# Design review: a minibinder for Immunity protein 50

The target was Immunity protein 50 of a polymorphic toxin system, from Micromonosporaceae.

Target sequence: MTTPSRIDLPWRSGRGFRVWRYGVGHSQLLLRSPGDGERPSFHILFEAVEFMKLRRGYPDLVLRLAADDERAEFAELDSLTVPQLHVVLASPERTGFVACSRVTVRRIADPSTDSPDAGEVVLSMSRRTGTA

Starting binder sequence: MFIYKFIYSDENIKFELYIDDDDKYKLLVEEFDDDDIEIYLISKNLEVEINDDNTATVEYKGKIYKLYKQ

Predicted starting complex, target first:
Amino acid sequence: MTTPSRIDLPWRSGRGFRVWRYGVGHSQLLLRSPGDGERPSFHILFEAVEFMKLRRGYPDLVLRLAADDERAEFAELDSLTVPQLHVVLASPERTGFVACSRVTVRRIADPSTDSPDAGEVVLSMSRRTGTA
Amino acid sequence: MFIYKFIYSDENIKFELYIDDDDKYKLLVEEFDDDDIEIYLISKNLEVEINDDNTATVEYKGKIYKLYKQ
Repeated sequence: MTTPSRIDLPWRSGRGFRVWRYGVGHSQLLLRSPGDGERPSFHILFEAVEFMKLRRGYPDLVLRLAADDERAEFAELDSLTVPQLHVVLASPERTGFVACSRVTVRRIADPSTDSPDAGEVVLSMSRRTGTA
Repeated sequence: MFIYKFIYSDENIKFELYIDDDDKYKLLVEEFDDDDIEIYLISKNLEVEINDDNTATVEYKGKIYKLYKQ
């Protein structure tokens, strides 16, 4: 199968990420790998989060969909009528789990920019709605 | 949207209980362990009781906590 131009999971970031903000009132989770003026910052935004089980940081993060043998980690969501993305935050000594409707990775070249939409989208994946 | 928030915090654990305009609950749990934090968001199988005195009772891992409305 030919790889589409759109970026897919898994994503091997090569960077450490930390939980930066979790805004339960807006059902959002933000992870960040800060840059240093010569390297860009990366942001991972999860939207419409229904479940998470996390540690504070993930060195050498790999972002991927859950495997079949990880389904039990999301079992409390079996009663939801709308399927969720089951995202795994994999790293050498710890694994995190997030159920959400969309995950977006952005590269932010200029850390002085305050615009939330300024970065280049590296990856975006949404749950399938099953219609049109 | 979540319209009410109840909080409990001590040196070992923090709870934030959110209730939306459909009376659905989400519980944010932070468990503190020396140098690390485990963070959970739980929306199902919650053992929660809203009390008349602007508090909520949460049972978590066999312990009962009283949360205070913000």

All structures here were modeled, and every effect on binding is a prediction rather than a measurement.

## The binder's fourth strand and flanking loops

Round 1 introduced D35E+I37F. The binder's Asp35 grazed target Arg56, while Ile37 packed against that arginine and shared a backbone hydrogen bond with it. According to the structural model, the pair decreased binding. Glu35 made no lasting contact, and Phe37 kept the packing without the hydrogen bond, perhaps because its ring shifted the strand.

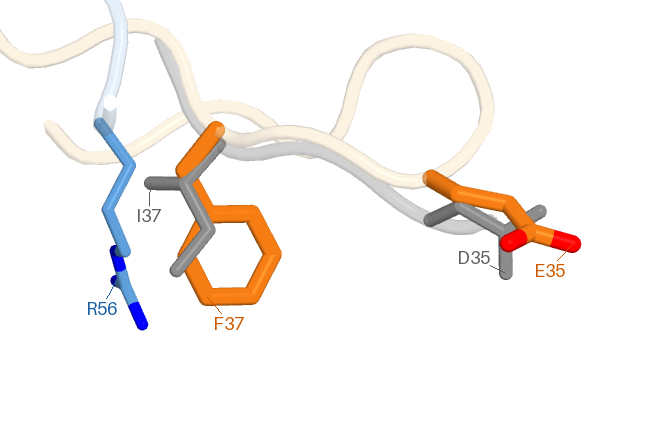
D35E+I37F beside Arg56, with old side chains in gray, new ones in orange and target residues in blue. These views use one predicted model apiece and draw its polar contacts as dashes; the text follows the consensus of the predictions, so the two can differ.

Round 2 made S43T, where the loop serine hydrogen-bonded to the backbone of target Glu50. Swapped into the starting design, it boosted predicted binding and became the running best. Thr43 kept that bond and also packed against Glu50, although binder Lys26 lost its bond to target Val49. The added methyl probably supplied contact while preserving the hydroxyl's role.

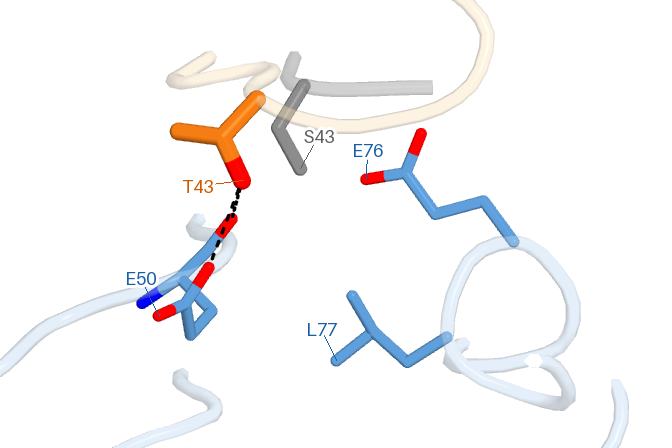
S43T with target Glu50, Glu76 and Leu77.

Round 3 combined Y40T+N45G. Tyr40 lay against target Lys53, and Asn45 brushed Glu76. With these mutations, the target was expected to find the binder a tighter partner, and both were kept. Thr40 only skimmed target Phe51, Met52 and Lys53, and Gly45 had no steady contact, so the contacts did not explain the gain. Threonine's preference for strands or glycine's flexibility may have helped.

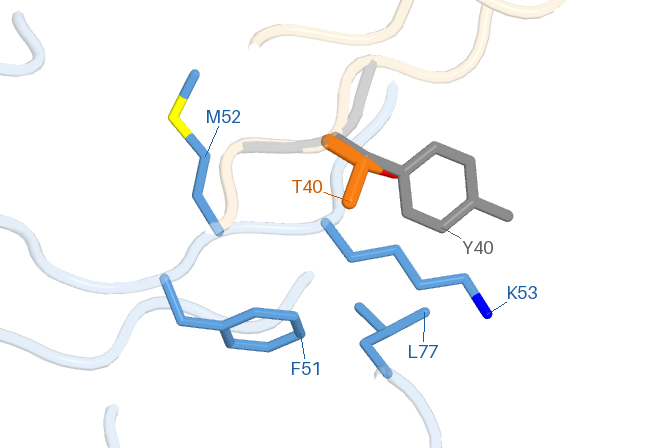
Y40T with target Phe51, Met52, Lys53 and Leu77.

Round 4 tested L41A+I42Q. Leu41 met target Met52 through both packing and a backbone hydrogen bond, while Ile42 lightly touched Glu50 and Leu77. The predicted binding verdict was a worsening, and the pair was dropped. Ala41 retained both Met52 contacts and Gln42 grazed target Glu50 and Phe51, but Thr43 traded its packing and backbone bond at Glu50 for a side-chain bond. Reduced hydrophobic bulk was a plausible cause.

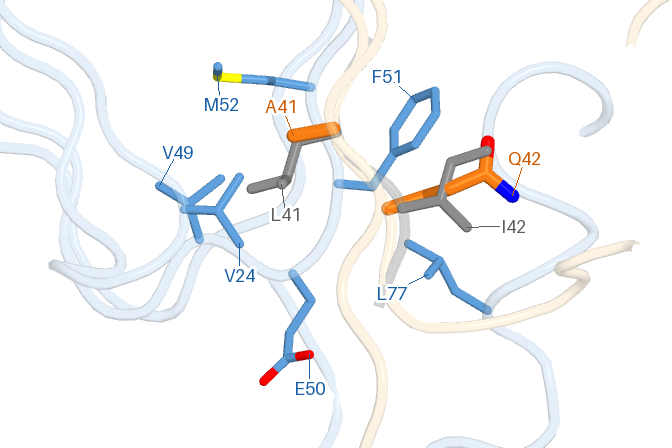
L41A+I42Q with target residues including Val49, Glu50, Phe51 and Met52.

## The third and fourth strands and the adjoining loop

Round 5 paired L28A+E38K. Leu28 rested on target Tyr22 and Val24; Glu38 lay against Lys53 and Arg55, forming a salt bridge with the latter. The model indicated a large decrease in binding, and neither mutation was kept. Ala28 hardly reached its partners, and Lys38 packed on Arg55 without a salt bridge. Lost hydrophobic contact and a positive charge facing a basic patch could each have contributed.

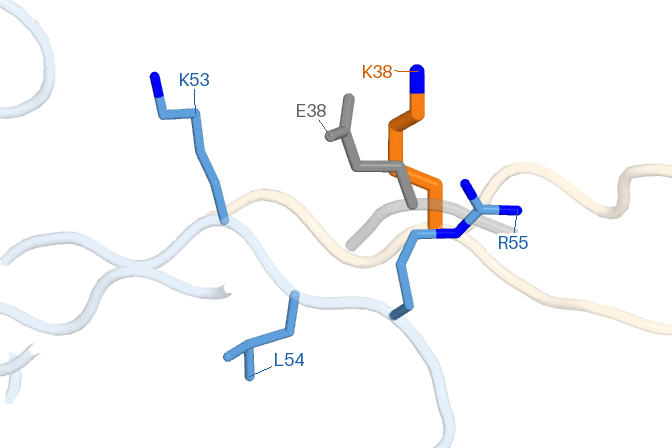
E38K with target Lys53, Leu54 and Arg55.

Round 6 brought in I37V+I42L+K44R. Ile37 packed against target Arg56, Ile42 grazed Glu50 and Leu77, and Lys44 rested on Ser79 and Thr81. Swapped into the running best, the trio boosted computed binding and was carried forward. Val37 held the Arg56 contact and Leu42 settled against target Phe51. Arg44 formed a salt bridge with target Glu50 and packed against Glu76, Leu77 and Leu80. Thr43 gained a bond to Glu50, while Glu38 lost its salt bridge. The broader packing probably helped, though no single mutation could be credited.

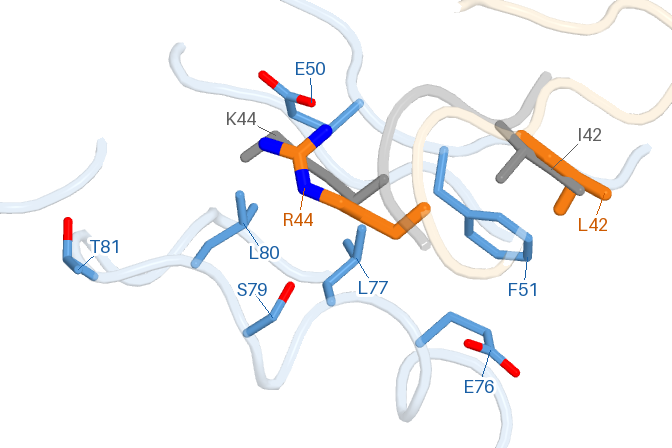
I42L+K44R with target residues including Glu50, Phe51, Glu76, Leu77 and Leu80.

Round 7 tried D36E+L41P. Asp36 formed salt bridges with target Arg55 and Arg94; Leu41 packed against Val49 and Met52 and bonded to the Met52 backbone. The target was predicted to find this a far looser partner, and it was discarded. The model could not place the binder reliably. Proline lacks a backbone NH and disrupts strand pairing, making it the likelier culprit, although Glu36 was not tested alone.

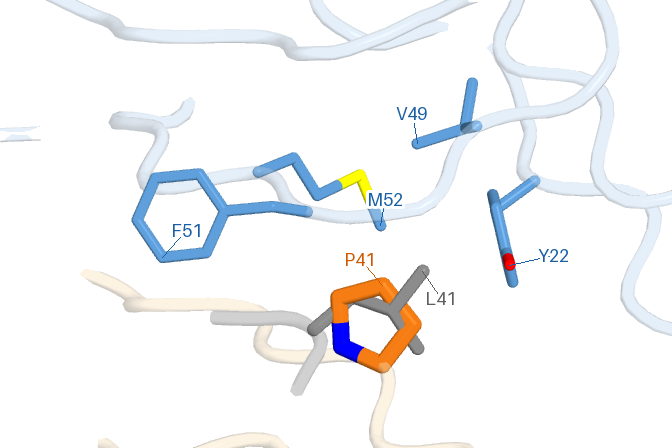
L41P with target Tyr22, Val49, Phe51 and Met52.

Round 8 made V37D+R44L. Val37 touched target Arg56, and Arg44 spanned Glu50, Glu76, Leu77 and Leu80. The computed verdict on binding was much worse, so the running best stood. Asp37 and binder Glu30 both gained salt bridges to Arg56, but Leu44 reached only target Ser79 and Leu80. The new charge pairs apparently could not offset the lost arginine contacts, or perhaps aspartate's poor fit to a strand.

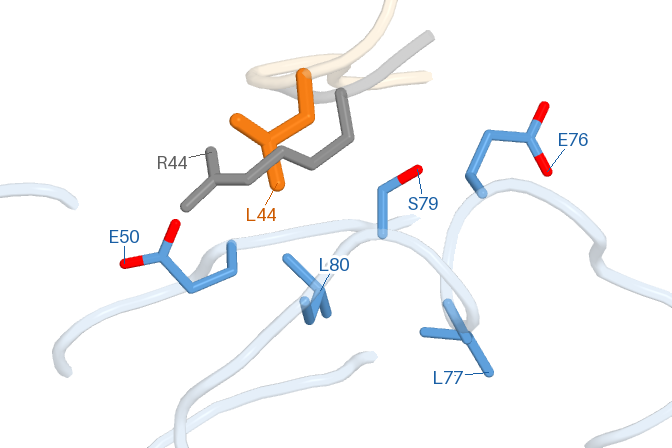
R44L with target Glu50, Glu76, Leu77, Ser79 and Leu80.

Round 9 tested E38Q+I39E. Glu38 packed against target Lys53 and Arg55, and Ile39 shared a backbone hydrogen bond with Leu54. According to the model, binding decreased, and the pair was dropped. Those contacts survived and Glu39 added packing on target Met52, but binder Lys26, Thr43 and Arg44 each lost a contact. A charge beside hydrophobic residues may have been costly, as may neutralizing Glu38.

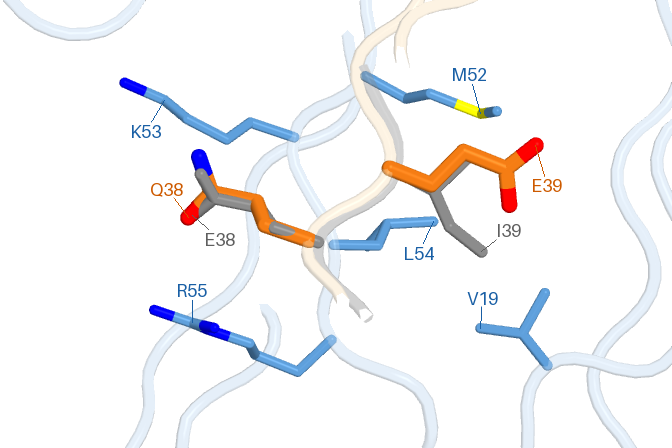
E38Q+I39E with target Val19, Met52, Lys53, Leu54 and Arg55.

## The binder's third strand and neighboring positions

Round 10 introduced Y25M+F32Y, at two binder positions without steady target contact. In the running best, they left predicted binding essentially unaltered and were not adopted. Neither new side chain engaged the target, which likely explained the indifference.

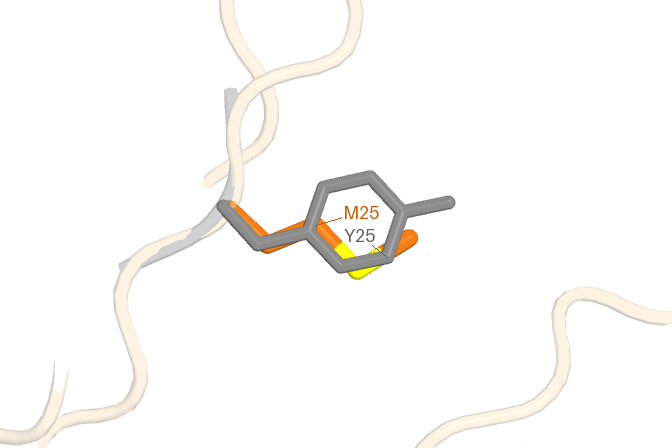
Y25M, with no target residue close enough to draw.

Round 11 took Y25M alone, again replacing a tyrosine that lay clear of the target. The target was expected to find this an unchanged partner, and it was not kept. Met25 also stayed clear, suggesting that round 10 had not concealed opposing effects.

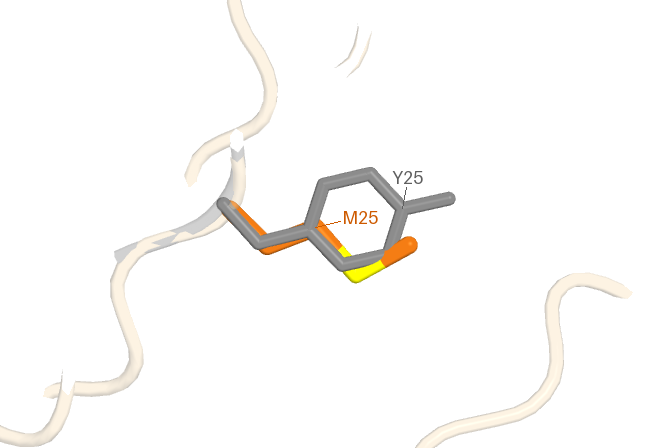
Y25M on its own, with no target residue in drawing range.

Round 12 combined K26S+E38F+L41M. Lys26 packed against target Val24 and hydrogen-bonded to Ser27, Glu38 lay on Lys53 and Arg55, and Leu41 contacted Val49 and Met52. The modeled binding verdict was worse, and the set was dropped. Ser26 only grazed Val24, Phe38 kept just Arg55, and Met41 added Glu50 to the leucine's contacts. Binder Thr40 picked up Lys53, while Arg44 lost its salt bridge. Any of the three mutations might have been responsible.

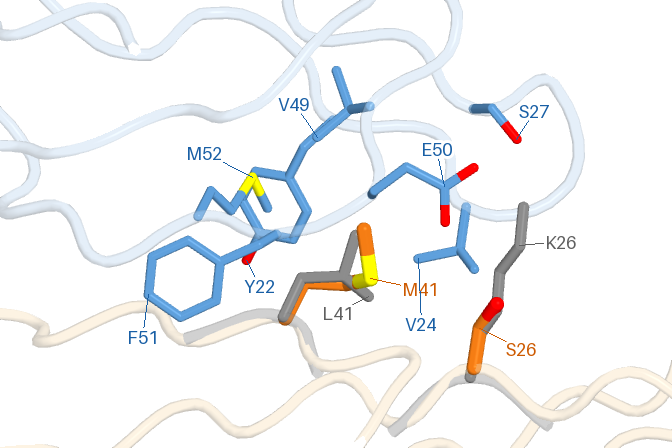
K26S+L41M with target residues including Val24, Ser27, Val49 and Met52.

Round 13 isolated K26S, removing the lysine that touched target Val24 and Ser27. The model left binding about unaffected, and Lys26 stayed. Ser26 again barely reached Val24, and the Arg44 salt bridge again disappeared. Both losses therefore seemed tolerable, pointing to E38F, L41M or their combination in round 12.

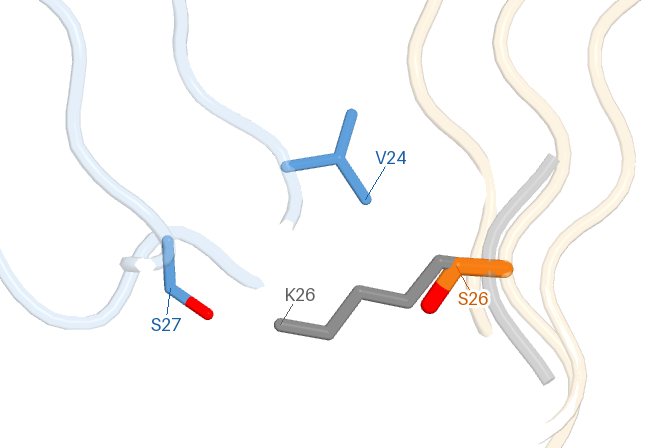
K26S with target Val24 and Ser27.

## Contacts across the binder's sheet

Round 14 paired Y18R+V37M. Tyr18 rested on target Val24, and Val37 on Arg56. Swapped into the running best, they did not appreciably alter predicted binding and were not retained. Both replacements kept those contacts, probably through their long aliphatic segments. Binder Glu16, Glu30 and Ile39 gained packing, while Arg44 lost its salt bridge.

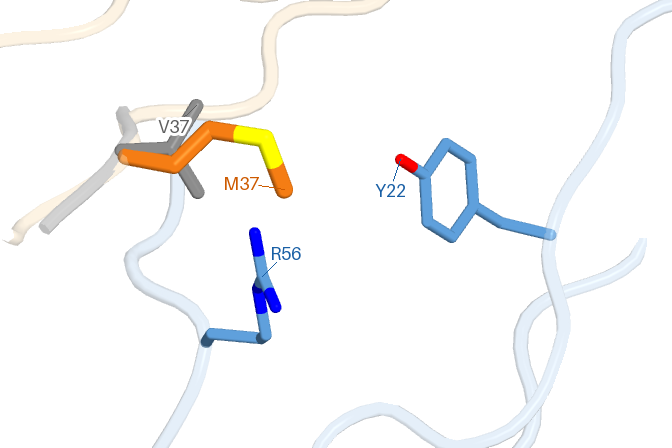
V37M with target Tyr22 and Arg56.

Round 15 tried D36Y+I39K. Asp36 paired with target Arg55 and Arg94, and Ile39 bonded to the Leu54 backbone. The target was predicted to find this binder a looser partner, so it was set aside. Tyr36 packed on Arg55 but formed neither salt bridge. Lys39 kept the backbone bond and touched target Met52, as Glu39 had. The lost bridges, or another charge near hydrophobic residues, could explain the decline.

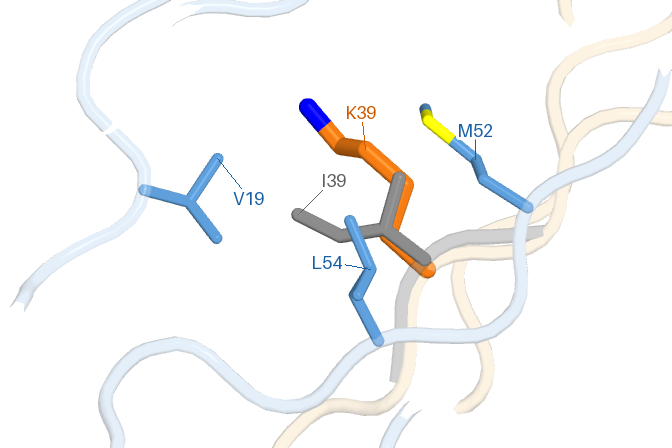
I39K with target Val19, Met52 and Leu54.

Round 16 made E38D+L41V. Glu38 lay against target Lys53 and Arg55, and Leu41 against Val49 and Met52. The computed verdict on binding was worse, and the pair was dropped. Asp38 gained an Arg55 salt bridge but no longer packed on Lys53, while Val41 kept Met52 and lost Val49. Shorter reach may have outweighed the contacts gained here and elsewhere.

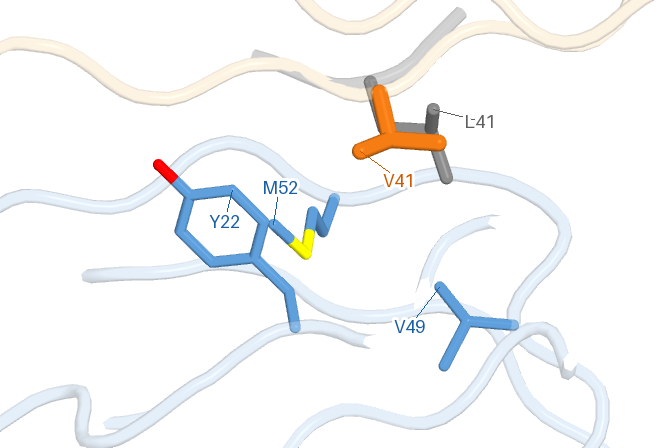
L41V with target Tyr22, Val49 and Met52.

## What the target wants

The overall best design came from round 6 and carried I37V+Y40T+I42L+S43T+K44R+N45G. Its interface was confidently modeled, and its predicted binding was far better than that of the start.

Final binder sequence: MFIYKFIYSDENIKFELYIDDDDKYKLLVEEFDDDDVEITLLTRGLEVEINDDNTATVEYKGKIYKLYKQ

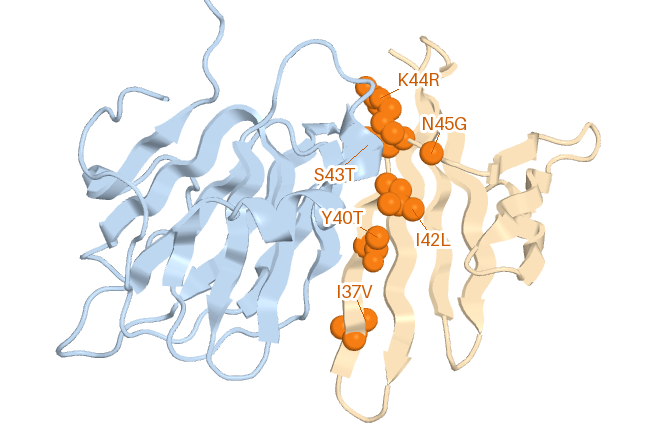
The final complex, with the target in pale blue, the binder in pale orange and mutated side chains as orange spheres.

The predictions favored a fourth strand paired with the target backbone, through binder Ile39 to Leu54 and Leu41 to Met52. They favored leucine at binder position 41, reaching target Val49 and Met52, and leucine at 42 against Phe51. In the loop, they preferred threonine at 43 against target Glu50 and a long arginine at 44 lying along Glu76, Leu77 and Leu80.

At the strand's other end, the favored binder residues were acidic Asp36 and Glu38, facing target Lys53, Arg55 and Arg94, and an aliphatic side chain at 37 against Arg56. Binder Leu28 supplied hydrophobic cover for target Tyr22, while positions 18, 25, 26 and 32 appeared tolerant.

The predictions disfavored designs with proline or smaller side chains at binder position 41, charges at 37 or 39, alanine at 28, or replacements for Asp36, Glu38 or Arg44. These warnings all came from combined mutations, so individual blame remained uncertain. A new salt bridge was not enough to ensure better predicted binding.